This case concerns a minibinder aimed at the ImmA/IrrE family metallo-endopeptidase from Actinomycetes.

Target sequence: MTTTQQTSVPPDIVAQLRAMAPLRPLTQGDAYTIAEYQASKALELAGITSPHVALDWILDLPHTEVRLEPRHAMHRLSGSMTYTGGRYLILINKNDAHARRRYSLAHEWKHVIDDTAAKVLYSRFGHGDELARERKVERIADHFAACLLMPRLWVKGAWMNGIQDLPALAGLFMVSEEAMRIRLTYLGLLDDEVSREHRTYFRRVASPDLCCI

Starting binder sequence: MGREEEKAYLRRLIRELRREKKILDPALKELRGQLDEAERKFKKAKRDGDKETAAFYEAKLEQLDREFKRVLFPHTRARFNIEVSEKRLAELNA

Co-folded model of the target and the binder:
């Protein structure tokens, strides 16, 4: 029998995060705001107070299994999530760089959080165009991952303390330079027209550098 | 359910799941081949500065990614449930 070890993460963390979203159709702005609030709450519940943000506690959550899968099994997919056998099964492409695997895990975990309510929460996305709706839902998961791995106040704090070199800042948070570039642009700390232009065009399955890890 | 009844159920379930996986295997193989080809052509078009061809293959890759995902989900579920069922069967045989 394994020794029971006190974890800093409540076993009901997913339920707590789910409760932060009202069970009604969301605007895109609400969805982005709730995703950031959920990410901040997850860090609080995990007891994480500084970069880099460890994600190994996700691997230990009840009803959750994370597997690294080779490229021949996943091809160009960075990650996937499905519910089966009473568990959430998250697949991560093991051939992706470490930073990308971390981002993919956070991204797929947002789908776990959303699983019970996504059809209601995101029902108005795309205005009847299912492909457009799916793309917007994926952007919400990307935003959650960015907020979890690159918390607004921690990035701004590092920036204001003089860490403004993109490779150094990305290294501090253990994310890709592209993910950090997108985050800095979003936070208003960097004006990078190329990064903004490619953000929606290079999704994680189409362009690995834009989806980070 | 008694132990021998559960073993029989698991053997039948594993057999059915393996049949499902066997049906899905060639579909995944076909889609991987199409993805490899489209990815190669997309990368070549980007190297050549052929923006029109690159845009065509980027759209093709998005379509193929969705199709691949659609087949990958049931294939993954079958693989996972085979694994869980085989583990349980081994426990019952010990």

Nobody measured binding here: every structure, contact and effect described below was computed by a structure prediction model.

## Round 1: D65->F / T76->K

When introduced into this binder, D65->F/T76->K is predicted to impair binding to the target severely. Both positions lie on the binder's second helix. In the starting design, D65 formed a salt bridge with the target's R76 and packed against the same residue, while T76 rested on the target's L91. The model could not place the edited binder with confidence, so there are no new contacts to read. A likely factor is charge: phenylalanine cannot pair with R76 as aspartate did. The share owed to T76->K cannot be separated. The starting design remained the parent.

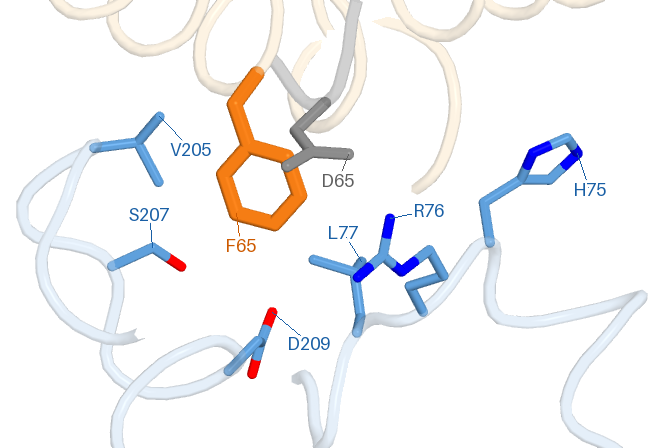
Close-up of D65->F, with the old side chain in gray, the new one in orange and target residues, including R76 and L77, in blue. Each close-up shows one of several predicted models, with close polar atoms joined by dashes; the description keeps to bonds found in a majority of the models.

## Round 2: F68->Y / F80->Y

Introduce F68->Y/F80->Y and what you get is a predicted improvement in binding. Both residues sit on helix 2. F68 had packed on the target's M74, H75 and L77; Y68 kept those contacts, added packing on A73, and its side chain hydrogen-bonded to the backbone of A73. F80 had packed on the target's R67, T84, R87 and L89; Y80 kept all four and gained hydrogen bonds to E65 and R87. Elsewhere, the binder's T76 reached L89 and R77 hydrogen-bonded to T82, though E39 lost its salt bridge with R71. The probable advantage of tyrosine is that it keeps the aromatic ring and adds a polar hydroxyl. The two edits were not tested apart. This double variant became the parent.

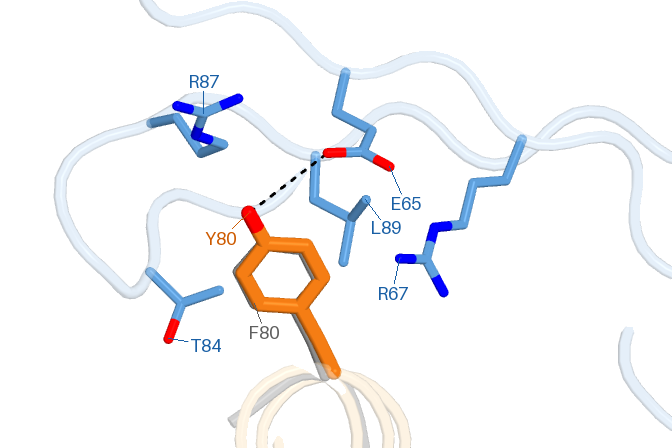
Close-up of F80->Y beside the target's E65, R67, T84, R87 and L89.

## Round 3: L35->Q / R79->L

The L35->Q/R79->L variant of this binder is predicted to be a far weaker binder than the parent. L35, on helix 1, packed on the target's H75. R79, on helix 2, formed a salt bridge with the target's E69, despite lying close to the like-charged R67. The variant had no reliable predicted placement, so its contacts are unknown. Leucine carries no charge to answer E69, which may explain part of the loss; the contribution of L35->Q stays open. The parent was unchanged.

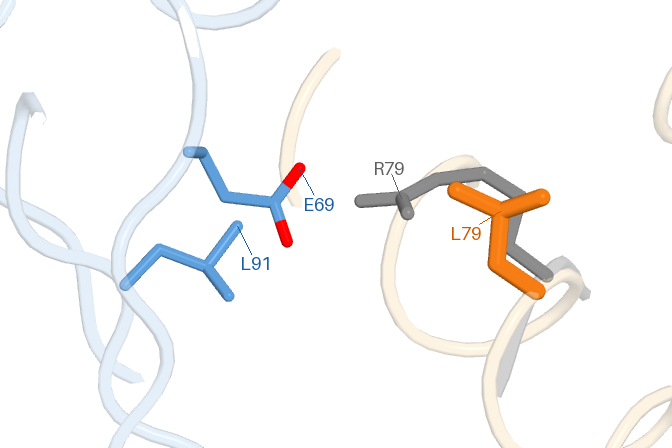
Close-up of R79->L, with the variant laid onto the earlier design's pose near the target's E69 and L91.

## Round 4: K29->A / F73->L

For K29->A/F73->L, the model expects binding to rise. K29, on helix 1, made no steady contact with the target, and neither did the alanine that replaced it. On helix 2, F73 had only grazed the target's S80, M81 and T82, whereas L73 packed firmly on T82. The binder's R77 also came to pack on T82. There were costs: T76 lost its contact with L89, and Y80 its hydrogen bond to E65. The smaller leucine may simply fit this strand better than phenylalanine, but a contribution from K29->A cannot be excluded. Both edits were carried forward in the new parent.

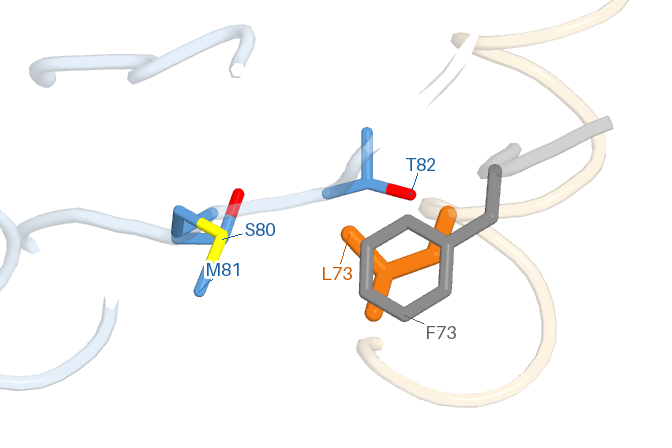
Close-up of F73->L beside the target's S80, M81 and T82.

## Round 5: R66->E / Y68->K

When introduced into this binder, R66->E/Y68->K is predicted to impair binding to the target severely. R66 had packed on the target's L131. Y68 had packed on A73, M74, H75 and L77 while its side chain hydrogen-bonded to the backbone of A73. With both replaced, the model settled on no dependable arrangement. Lysine lacks the aromatic ring that covered this patch, a plausible reason for at least some of the decline. R66->E changed the charge at a second contact point, so the blame cannot be divided. The parent stayed in place.

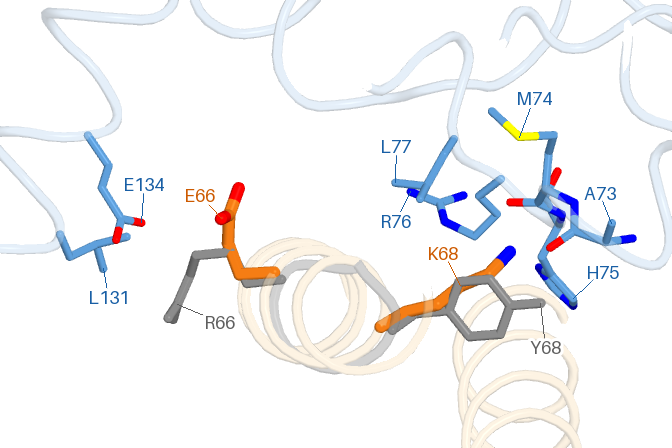
Close-up of R66->E/Y68->K, with the variant laid onto the earlier design's pose near the target's A73, M74, H75, L77 and L131.

## Round 6: E62->Q / D65->N

Introduce E62->Q/D65->N and what you get is a predicted decline in binding. Each edit swapped an acid for its neutral amide on helix 2. E62 had made a salt bridge with the target's R135; Q62 kept a hydrogen bond to it. D65 had packed on R76 and formed a salt bridge with it; N65 made only slight contact with R76 and L77. The binder's Y68 also lost its packing on M74. Losing negative charge opposite two arginines probably weakened the contacts, though the pair does not show which position mattered more. The parent was kept.

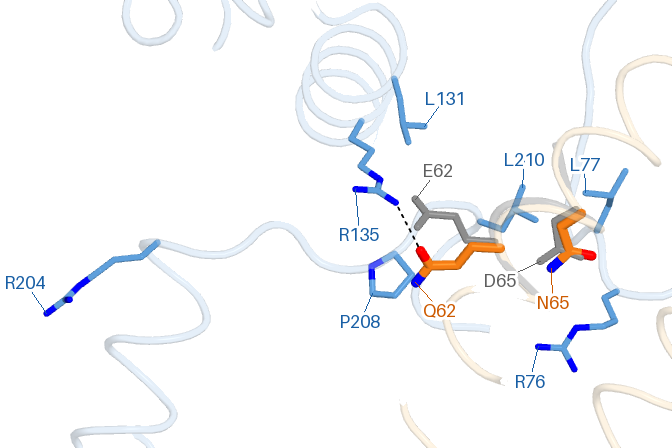
Close-up of E62->Q/D65->N beside the target's R76, L77, L131 and R135.

## Round 7: P26->A / E37->D / L73->Q

The P26->A/E37->D/L73->Q variant of this binder is predicted to be a stronger binder than the parent. P26 and E37, both on helix 1, had no steady target contact before or after the change. On helix 2, L73 had packed on the target's T82; Q73 held that packing and its side chain added a hydrogen bond to the backbone of M81. Nearby, the binder's R70 formed a salt bridge with E134, L72 packed on L91, and T76 packed on T82. Glutamine's polarity suits an exposed backbone group, so it is the likeliest contributor, but the two silent positions were never tested separately. All three edits passed into the new parent.

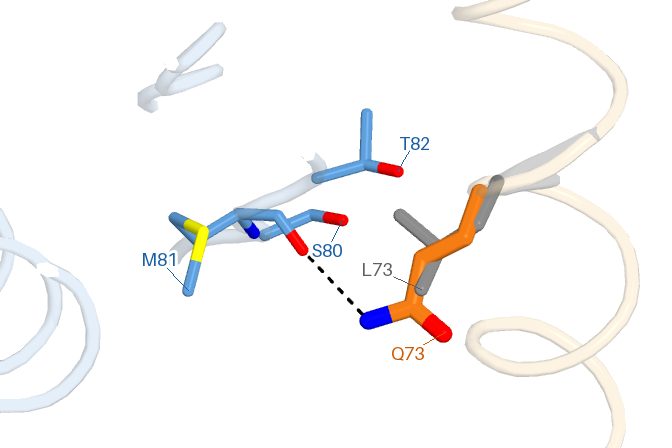
Close-up of L73->Q beside the target's S80, M81 and T82.

## Round 8: R66->Y / T76->E

For R66->Y/T76->E, the model expects binding to fall steeply. In the parent, R66 packed on the target's L131 while lying near the like-charged R135. T76 packed on T82, L89 and L91. The model offered no trustworthy position for the edited binder, leaving the new side chains' contacts unknown. A charged glutamate is a poor match for the two leucines that T76 touched, which may have contributed. Why replacing R66 with tyrosine might hurt is not evident from the contacts. The parent did not change.

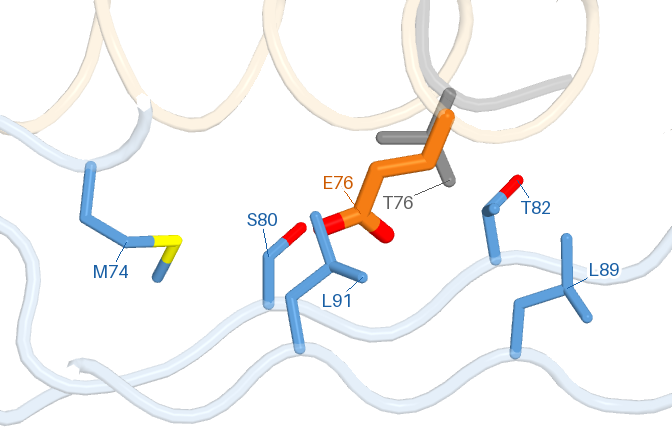
Close-up of T76->E, with the variant laid onto the earlier design's pose near the target's M74, S80, T82, L89 and L91.

## Round 9: E39->A / Q73->K / R79->L

When introduced into this binder, E39->A/Q73->K/R79->L is predicted to impair binding to the target severely. Each edit touched a polar contact. E39, on helix 1, had a salt bridge with the target's R76; Q73 hydrogen-bonded through its side chain to the backbone of M81 and packed on T82; R79 had a salt bridge with E69. No confident placement emerged for the triple variant. Alanine and leucine cannot replace the charges lost at 39 and 79, a reasonable partial explanation. The effect of Q73->K is not isolated. The parent stood.

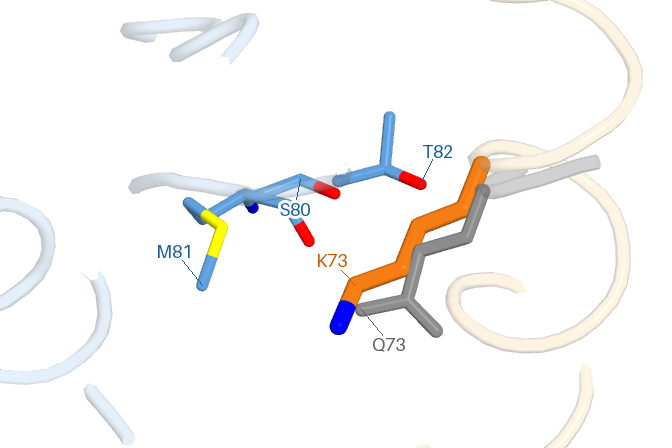
Close-up of Q73->K, with the variant laid onto the earlier design's pose near the target's S80, M81 and T82.

## Round 10: L35->N / L72->F

Introduce L35->N/L72->F and what you get is a predicted decline in binding. At the edited positions, contacts actually spread. N35 packed on the target's H75 and R76, where L35 had touched H75 alone. F72 packed on M74, L77, S80 and L91, where L72 had met only L91. Other contacts disappeared: the hydrogen bond from R32's side chain to the backbone of H72, L61's packing on R76, and T76's packing on L89. The bulkier phenylalanine may have gained its contacts at the expense of neighbors, but the edits were made together. The parent was retained.

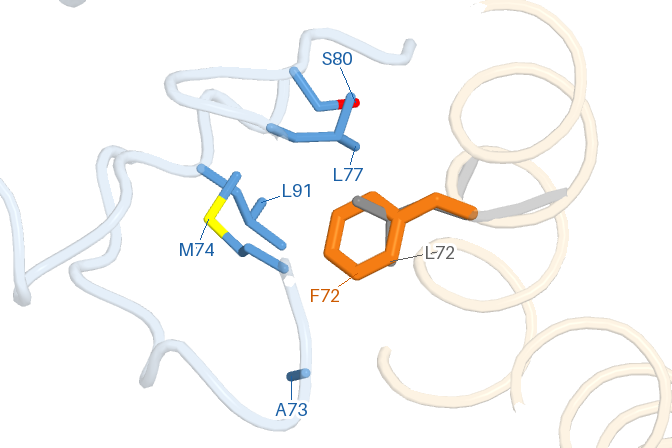
Close-up of L72->F beside the target's A73, M74, L77, S80 and L91.

## Round 11: E62->D / R77->Q

The E62->D/R77->Q variant of this binder is predicted to be no different from the parent in binding. E62 had no steady contact in this parent; D62 formed a salt bridge with the target's R135. R77 had hydrogen-bonded to T82 and packed on T82 and T84. Q77 kept all of this and added a side-chain hydrogen bond to the backbone of Y83. Both residues at 77 are polar and long enough to serve the strand, which may be why the exchange was tolerated. The added contacts brought no predicted gain, and the parent was left as it was.

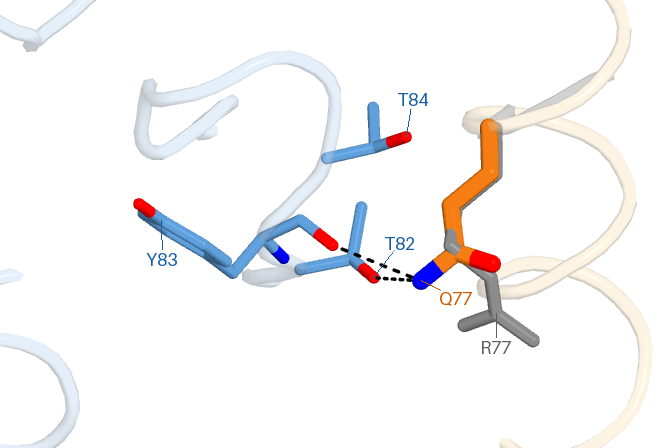
Close-up of R77->Q beside the target's T82, Y83 and T84.

## Round 12: D36->Y / Y80->V

For D36->Y/Y80->V, the model expects binding to fall. D36, on helix 1, had hydrogen-bonded to the target's H75; Y36 packed on H75 instead. Y80 had packed on T84, R87 and L89, but V80 reached only L89. The binder also lost R70's salt bridge with E134 and T76's packing on L89. Valine is smaller than tyrosine and has no ring, so reduced coverage around position 80 is a likely cause, with D36->Y as a possible partner. The parent was not replaced.

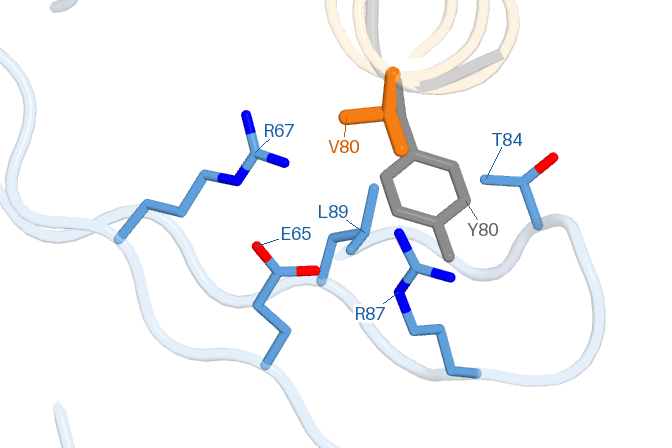
Close-up of Y80->V beside the target's E65, R67, T84, R87 and L89.

## Round 13: E39->N / E62->H / R79->H

When introduced into this binder, E39->N/E62->H/R79->H is predicted to impair binding to the target severely. E39 had a salt bridge with the target's R76, while N39 just brushed against it. Position 62 had no steady contact with either side chain. R79 had a salt bridge with E69, while H79 had no steady contact at all. The binder's Y80 also lost its packing on R87. The loss of two salt bridges is the most readable explanation, though the three edits cannot be ranked. The parent remained.

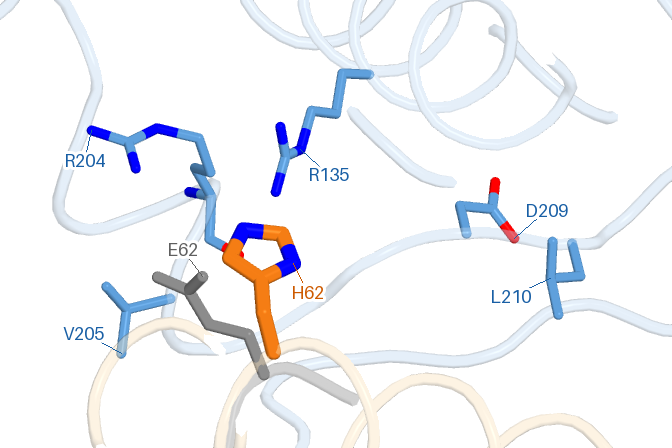
Close-up of E62->H in the region of the target's R135, R204, V205, D209 and L210.

## Round 14: R79->N / Y80->R

Introduce R79->N/Y80->R and what you get is a large predicted decline in binding. R79's salt bridge with the target's E69 vanished, and so did Y80's packing on T84, R87 and L89; neither replacement made a steady contact. The whole binder shifted on the target. Q73 and T76 lost their packing on T82, and R77 its hydrogen bond to that residue. Replacing an aromatic side chain with a charged one beside the target's R87 may have been unfavorable, but the shift and the paired edit prevent a firm assignment. The parent carried on.

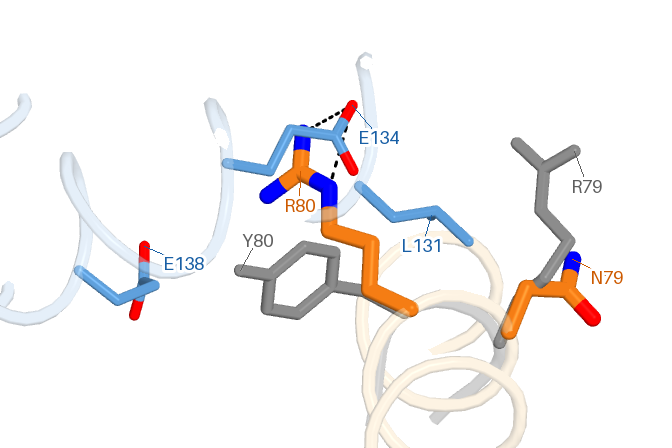
Close-up of R79->N/Y80->R, with the old binder laid onto the new pose near the target's L131, E134 and E138.

## Round 15: L35->F / E62->D / K69->W

The L35->F/E62->D/K69->W variant of this binder is predicted to be a far weaker binder than the parent. Yet the edited positions gained contacts: F35 packed on the target's H75 and R76, D62 formed a salt bridge with R135, and W69 kept K69's packing on L77 while hydrogen-bonding to S80. Q73 also gained hydrogen bonds to S80 and T82. Against this, D36 lost its hydrogen bond to H75, E39 its salt bridge with R76, and L61 its packing on R76. Larger aromatic groups may have disturbed helix 1's contacts, but the contacts do not fully explain so large a drop. The parent was unchanged.

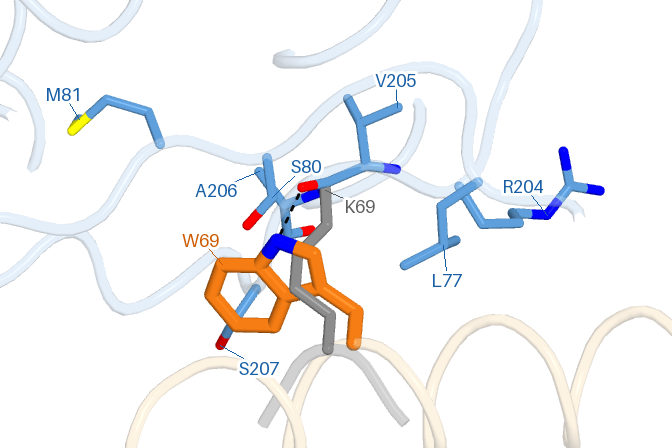
Close-up of K69->W beside the target's L77, S80, M81, V205 and S207.

## The final design and what this target wants

The best design overall was the one from round 7, predicted to bind far better than the starting binder. It combines P26->A, K29->A, E37->D, F68->Y and F80->Y with glutamine at position 73, originally phenylalanine.

Final binder sequence: MGREEEKAYLRRLIRELRREKKILDAALAELRGQLDDAERKFKKAKRDGDKETAAFYEAKLEQLDREYKRVLQPHTRARYNIEVSEKRLAELNA

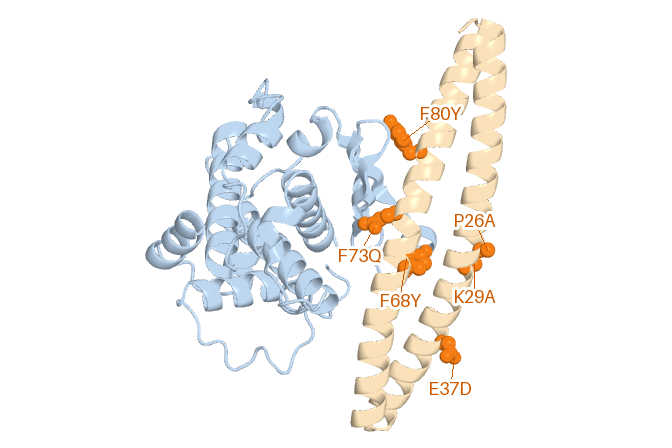
The whole final complex, with the target in pale blue, the binder in pale orange and the side chains that differ from the start as orange spheres.

The predictions favor a binder whose second helix carries most of the interface and whose first helix supports it around the target's H72, H75 and R76. Tyrosine is favored at 68 and 80: an aromatic ring to cover the surface, with a polar group at its edge. Lysine at 68, and valine or arginine at 80, appeared only in weaker variants, always with other edits.

At 73, a side chain that packs on T82 and can hydrogen-bond to the backbone of M81 looks best, with glutamine preferred to the earlier residues. Lysine there is doubtful. Position 76 seems to want a small, uncharged residue such as threonine against L89 and L91; both charged replacements came in much weaker variants.

Charge should match across the interface. The predictions favor acids at 39 and 65 facing R76, and arginine at 79 facing E69. Every replacement at these positions accompanied a decline, though never alone. Leucine at 35 and arginine at 66 are also best kept on present evidence, although the reason is less clear. Position 77 is more forgiving, accepting arginine or glutamine, and 62 tolerated aspartate in one pairing without any gain.

Above all, the predictions caution against judging an edit by its own new contacts. Larger side chains at 35, 69 and 72 touched more of the target in variants that were nonetheless weaker, while established contacts elsewhere were lost.